A single phenylalanine, set on a β-strand, lies among the helices and loops that form the binding site on this bacterial N-acetyltransferase. The binder is a nanobody (VHH), numbered sequentially along its chain rather than by an antibody scheme. All structures and effects on binding described here come from computation, not experiment.

Target sequence: MSEHVLKHNQKENKYEFHIDGHIAYITYDNQDGVLHLTHTIVPDALAGKGLAKKLTIAVMNEIELQGLKVQPQCSYIVAFMEKNPEYQHLQG

Starting nanobody: QLQLVESGGGLVQAGGSLRLSCTASGSAWSMGWFRQGPGKEREFVAVIYLELGILYYVDSVKGRFTISRDNAKNTLYLQMNSLKSEDTAVYYCAATLTHAGGPKYWGKGTRVTVSS

In the starting design, the first lead, binder Gly53 and Leu55 form backbone hydrogen bonds with the target's N-terminal segment, while binder Ile54 meets that phenylalanine, Phe17. Other binder side chains rest along the target's helices.

## Design 1: Y49H

Y49H is predicted to impair binding severely. In the current lead, binder Tyr49 lies against Asn61 on a target helix, whereas the histidine variant cannot be placed reliably on the target. The smaller, more polar ring probably covers too little of this surface.

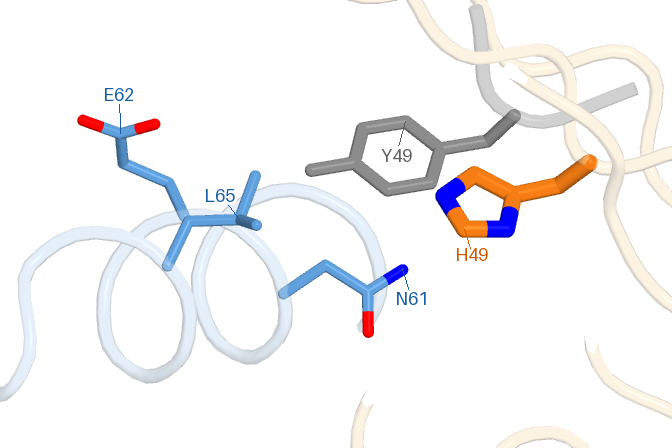
Y49H near target Asn61, Glu62 and Leu65, with the old side chain in gray, the new one in orange and target residues in blue. Throughout, dashed lines are the polar contacts of just the one model drawn; the text counts only contacts that most of the models share.

## Design 2: I54E

Predicted affinity falls sharply with I54E. Binder Ile54 nestles among target Phe17, Lys54 and Ala58, and no dependable complex emerges once it is replaced. Burying a carboxylate beside an aromatic ring and a methyl group likely costs more than the nearby lysine can repay.

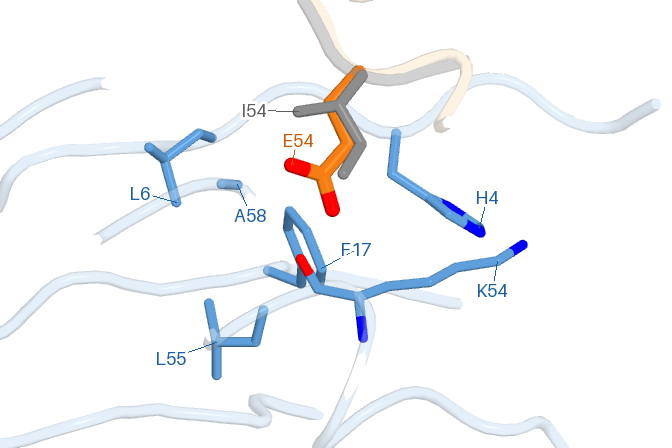
I54E, laid onto the earlier design's pose, with target His4, Leu6, Phe17, Lys54, Leu55 and Ala58.

## Design 3: E51F

E51F is expected to reduce affinity greatly. Binder Glu51 only grazes target Met1, yet phenylalanine leaves the binding mode uncertain. So faint a contact does not explain a loss of this size.

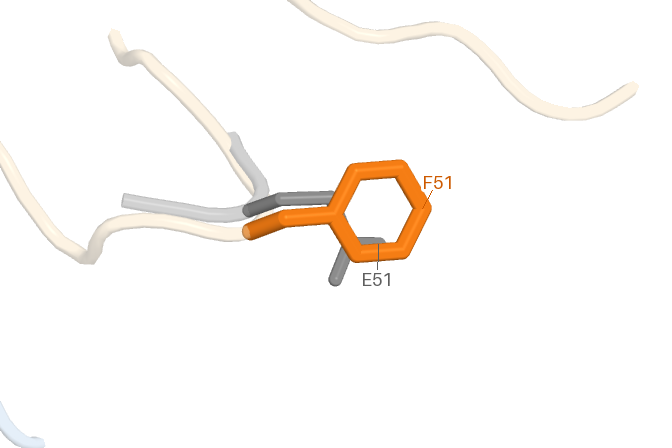
E51F, with no target residue close enough to be drawn.

## Design 4: A100N

The A100N mutation is expected to hurt. Binder Ala100 sits just within reach of target Glu64, and the asparagine variant has no well-defined position on the target. An amide here may shed water without finding hydrogen bonds in return.

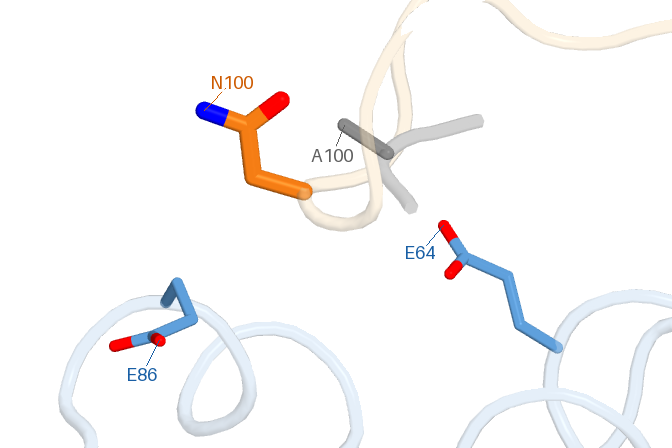
A100N beside target Glu64 and Glu86.

## Design 5: L52V

With L52V, predicted affinity drops steeply. Binder Leu52 rests on Ile57 of the target helix, but valine yields no trustworthy pose. Although still hydrophobic, it is shorter and branches closer to the backbone, so it may fail to reach that partner.

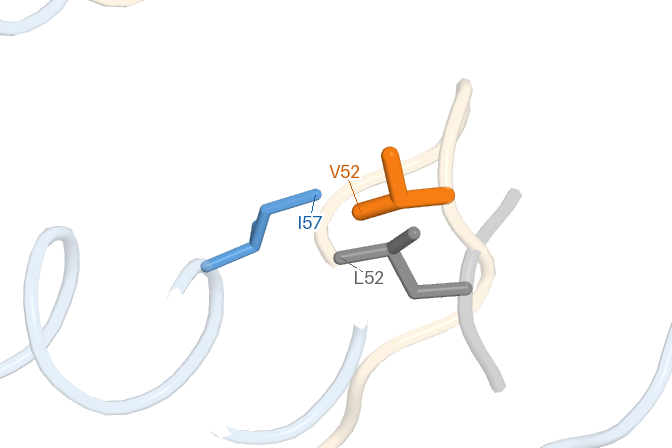
L52V opposite target Ile57.

## Design 6: E51W

E51W is predicted to impair binding badly. The marginal contact between binder Glu51 and target Met1 again gives way to an unresolved complex. Since both aromatics fare poorly, the binder loop may need a smaller or water-loving residue here, though the contacts cannot establish this.

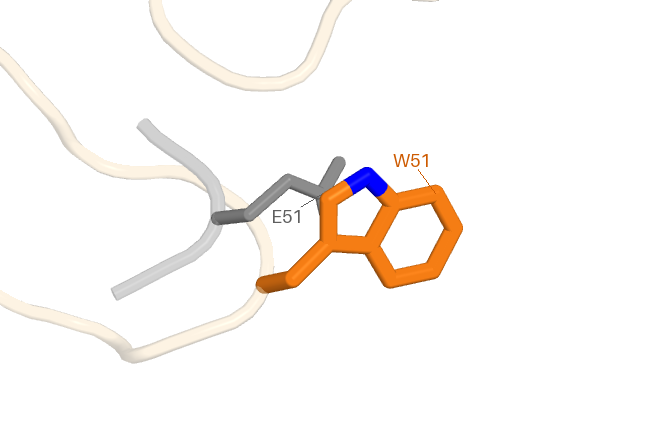
E51W, with no target residue within drawing range.

## Design 7: I48L

I48L leaves predicted affinity about the same. Either isomer merely brushes target Glu3. Elsewhere, binder Ala100 gains contact with target Tyr87 while binder Leu55 loses its packing against Glu3, with no evident net benefit. The current lead keeps Ile48.

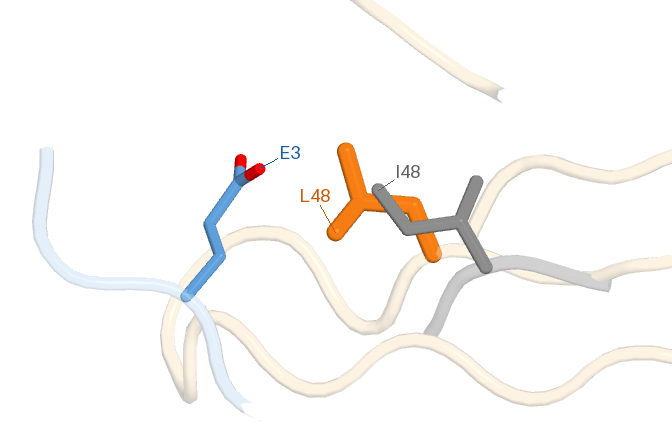
I48L near target Glu3.

## Design 8: G101R

G101R is expected neither to help nor to hurt. The backbone of binder Gly101 hydrogen-bonds to target Glu64. Arginine instead lies against target Glu86 and His89, hydrogen-bonding to His89 and to the backbone of Glu86. The new interactions appear only to compensate for the old one, and the mutation is not kept.

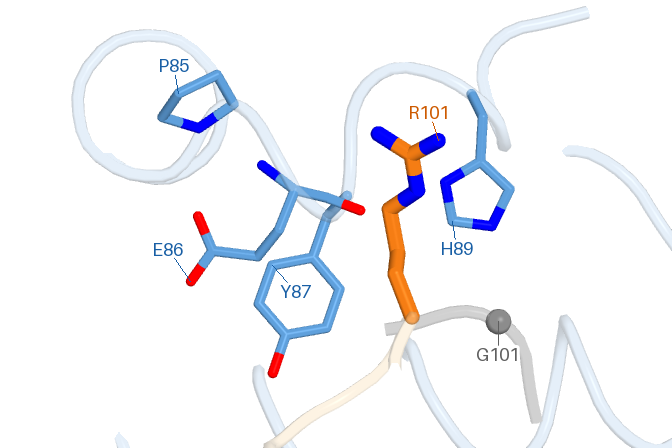
G101R, with the old binder laid onto the new pose, beside target Pro85, Glu86, Tyr87 and His89.

## Design 9: A100R

A100R is expected to reduce affinity. Where binder Ala100 lightly touches target Glu64, a positive charge might seem welcome, but the variant settles into no convincing arrangement. Arginine may be too long or too polar for this spot.

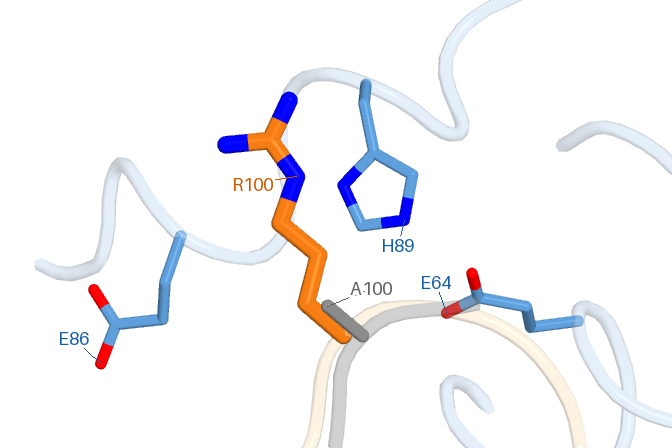
A100R with target Glu64, Glu86 and His89.

## Design 10: A100V

Predicted binding holds roughly steady with A100V. Valine trades alanine's glancing contact with target Glu64 for packing against target His89. Taken with the asparagine and arginine results, this suggests that the position suits compact nonpolar residues. Ala100 stays in the current lead.

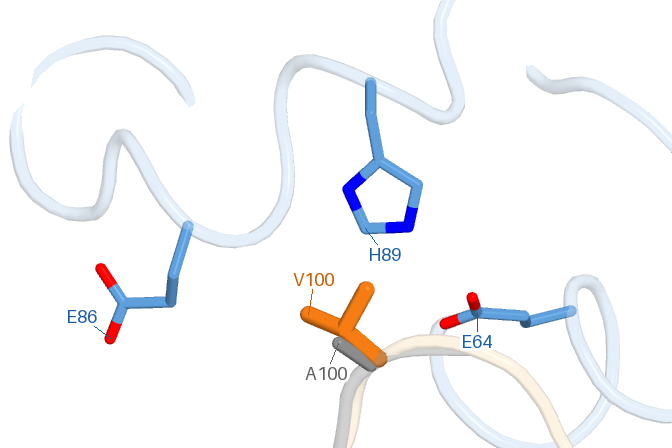
A100V alongside target Glu64, Glu86 and His89.

## Design 11: L52P

L52P is expected to hurt considerably. Binder Leu52 covers target Ile57, and with proline the complex can no longer be modelled with confidence. Like valine, proline lacks leucine's reach. Its ring may also distort the neighbouring backbone that pairs with the target.

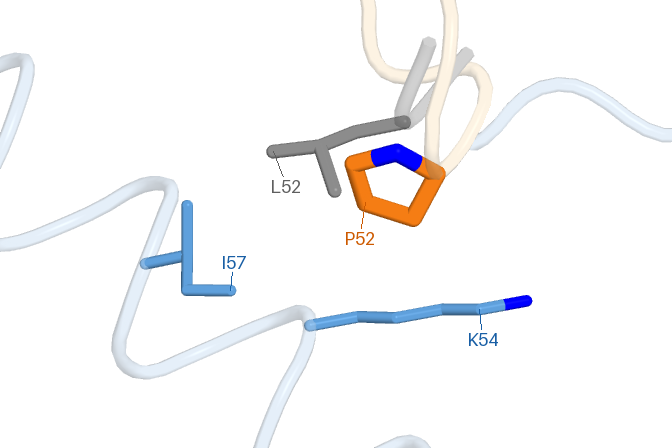
L52P facing target Lys54 and Ile57.

## Design 12: H99R

H99R is predicted to improve binding greatly. Binder His99 simply leans on target Glu86 and Tyr87. Arginine forms a salt bridge with Glu86, a hydrogen bond to Asn84 and backbone-mediated hydrogen bonds with Asn61 and Tyr87, and it also lies against Ile57. Binder Ala100 gains packing against Tyr87 as well.

Arginine's length and its several hydrogen-bond donors seem well matched to this polar patch, enough to outweigh the nearby positive charge of target Lys53. This design becomes the current lead.

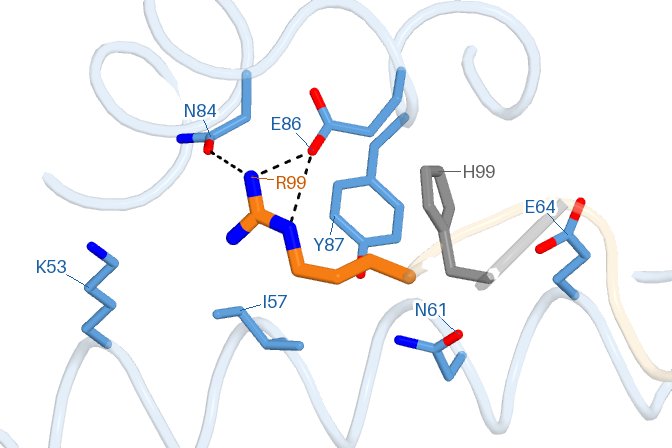
H99R among target Lys53, Ile57, Asn61, Glu64, Asn84, Glu86 and Tyr87.

## Design 13: I54V

Predicted affinity rises when I54V is added. Valine retains isoleucine's contacts with target Phe17 and Ala58 but gives up Lys54, and binder Leu52 now reaches Ala58 too. Unlike glutamate, valine keeps the site nonpolar, and its smaller size may let the loop seat more closely. The current lead now carries H99R and I54V.

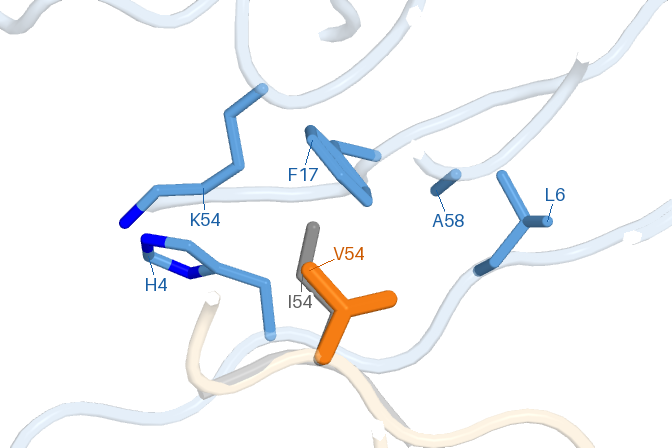
I54V with target His4, Leu6, Phe17, Lys54 and Ala58.

## Design 14: Y56F

Y56F makes little difference to predicted affinity. The binder's ring still meets target Leu6, His8 and Glu62, although the hydrogen bond to Glu62 disappears with the hydroxyl. Ring packing therefore seems to be the main contribution. Tyr56 is retained.

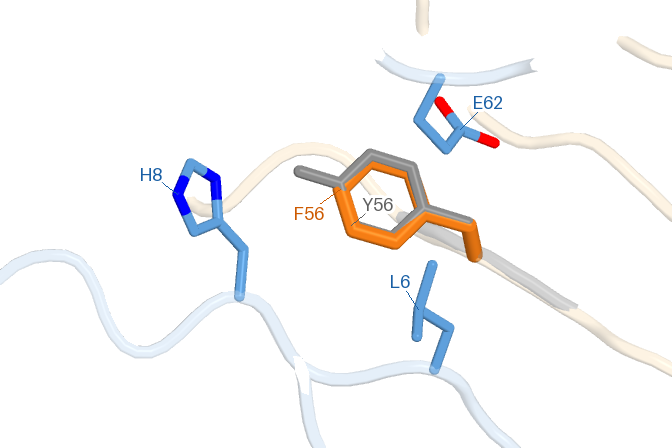
Y56F against target Leu6, His8 and Glu62.

## Design 15: K104D

K104D is expected to reduce affinity markedly. Neither side chain has a lasting contact with the target, but binder Arg99 loses its hydrogen bond to target Asn84. The effect is presumably indirect: reversing the charge may disturb the loop bearing Arg99, or weaken attraction to the target's acidic residues.

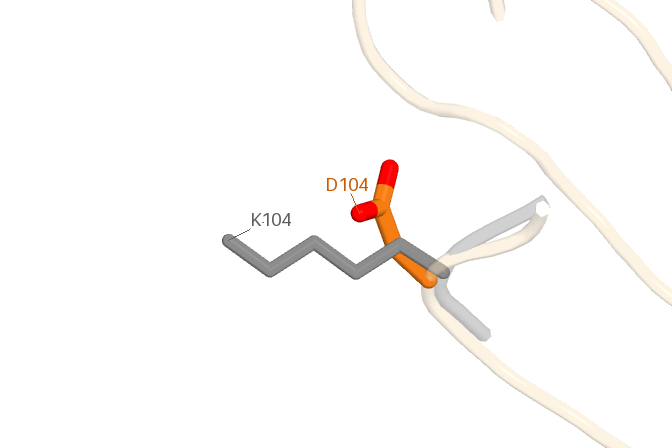
K104D, with no target residue near enough to appear.

## Design 16: G101R

Repeated alongside H99R and I54V, G101R leaves predicted binding essentially unchanged. Glycine's backbone hydrogen bond to target Glu64 is exchanged for packing against His89, while binder Arg99 loses its backbone-mediated bonds with target Asn61 and Tyr87. Gains and losses apparently cancel, and Gly101 remains.

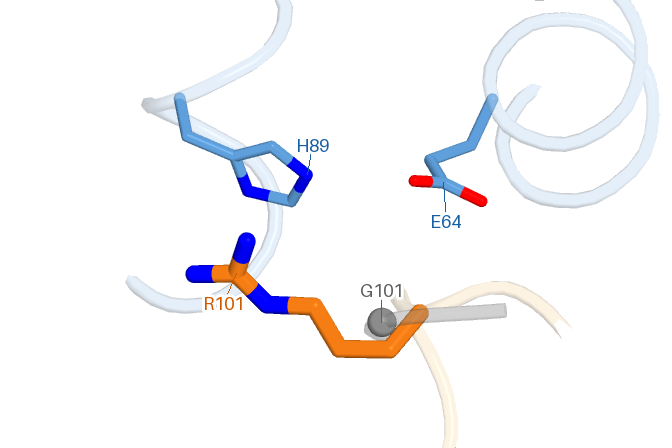
G101R near target Glu64 and His89.

## Design 17: Y49W

Y49W is expected to enhance affinity. Whereas binder Tyr49 rests only on target Asn61, tryptophan spans Leu6, Ala58 and Asn61, although binder Phe34 loses contact with target Leu65. The order of histidine, tyrosine and tryptophan suggests that this surface rewards a broader aromatic face. Y49W joins the current lead.

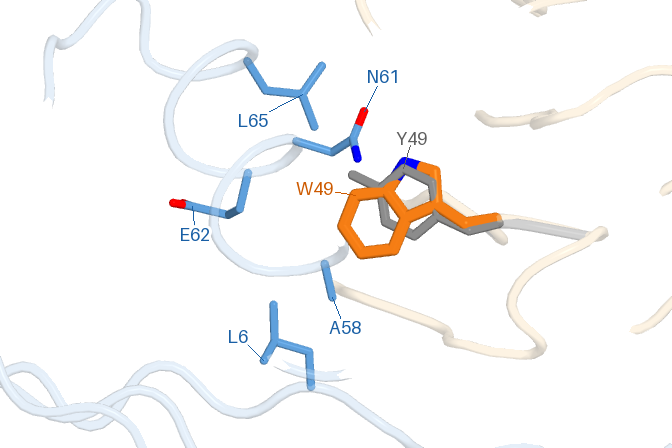
Y49W with target Leu6, Ala58, Asn61, Glu62 and Leu65.

## Design 18: T96S

T96S has no appreciable effect on predicted affinity. Neither threonine nor serine engages the target consistently, and the loss of packing between binder Arg99 and target Ile57 appears to be tolerated. The mutation is not carried forward.

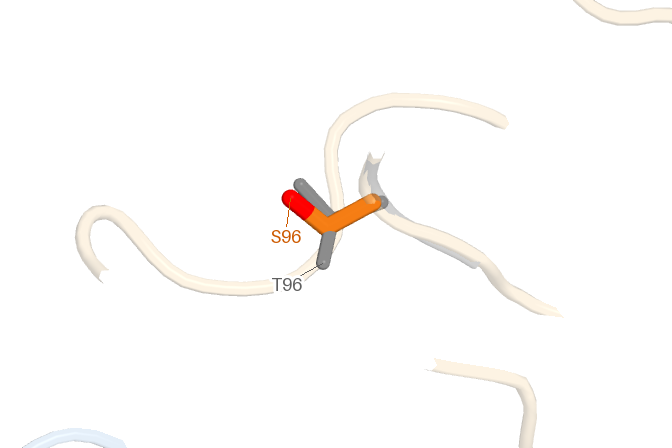
T96S, with no target residue close enough to be shown.

## The resulting nanobody

The best design overall combines Y49W, I54V and H99R, and is predicted to bind far better than the starting nanobody.

Final sequence: QLQLVESGGGLVQAGGSLRLSCTASGSAWSMGWFRQGPGKEREFVAVIWLELGVLYYVDSVKGRFTISRDNAKNTLYLQMNSLKSEDTAVYYCAATLTRAGGPKYWGKGTRVTVSS

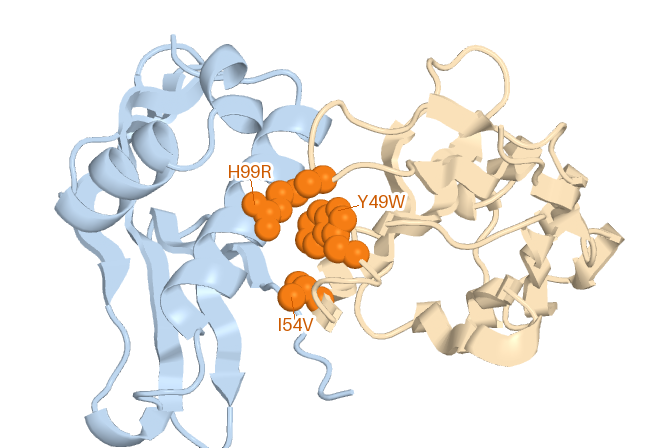
The whole final complex, with the target in pale blue, the binder in pale orange and the side chains changed by Y49W, I54V and H99R as orange spheres.

## What the target asks of a binder

The predictions favor a binder that pairs with the target's N-terminal segment and covers the adjacent helix. Binder Gly53 and Leu55 supply backbone hydrogen bonds to target His4, with Leu55 also bonding to Leu6. Around them, binder Tyr57 meets target Val5, Arg69 forms a salt bridge with target Glu3, and either tyrosine or phenylalanine serves at position 56. Along the helix, binder Trp29 covers target Ile57 and Asn61, and Phe44 covers target Leu65, although no mutation tests these two positions.

The clearest modelled preferences are for a broad aromatic at binder position 49, the full reach of leucine at 52, a small hydrophobic residue at 54 against target Phe17, and arginine at 99 to engage target Asn84 and Glu86. Position 100 is best kept small and nonpolar, and arginine at 101 offers no net gain. The predictions disfavor histidine at 49, valine or proline at 52, and a negative charge at 54. They also argue against aromatics in place of Glu51 and aspartate in place of Lys104, two binder residues that appear to matter despite having little or no contact with the target.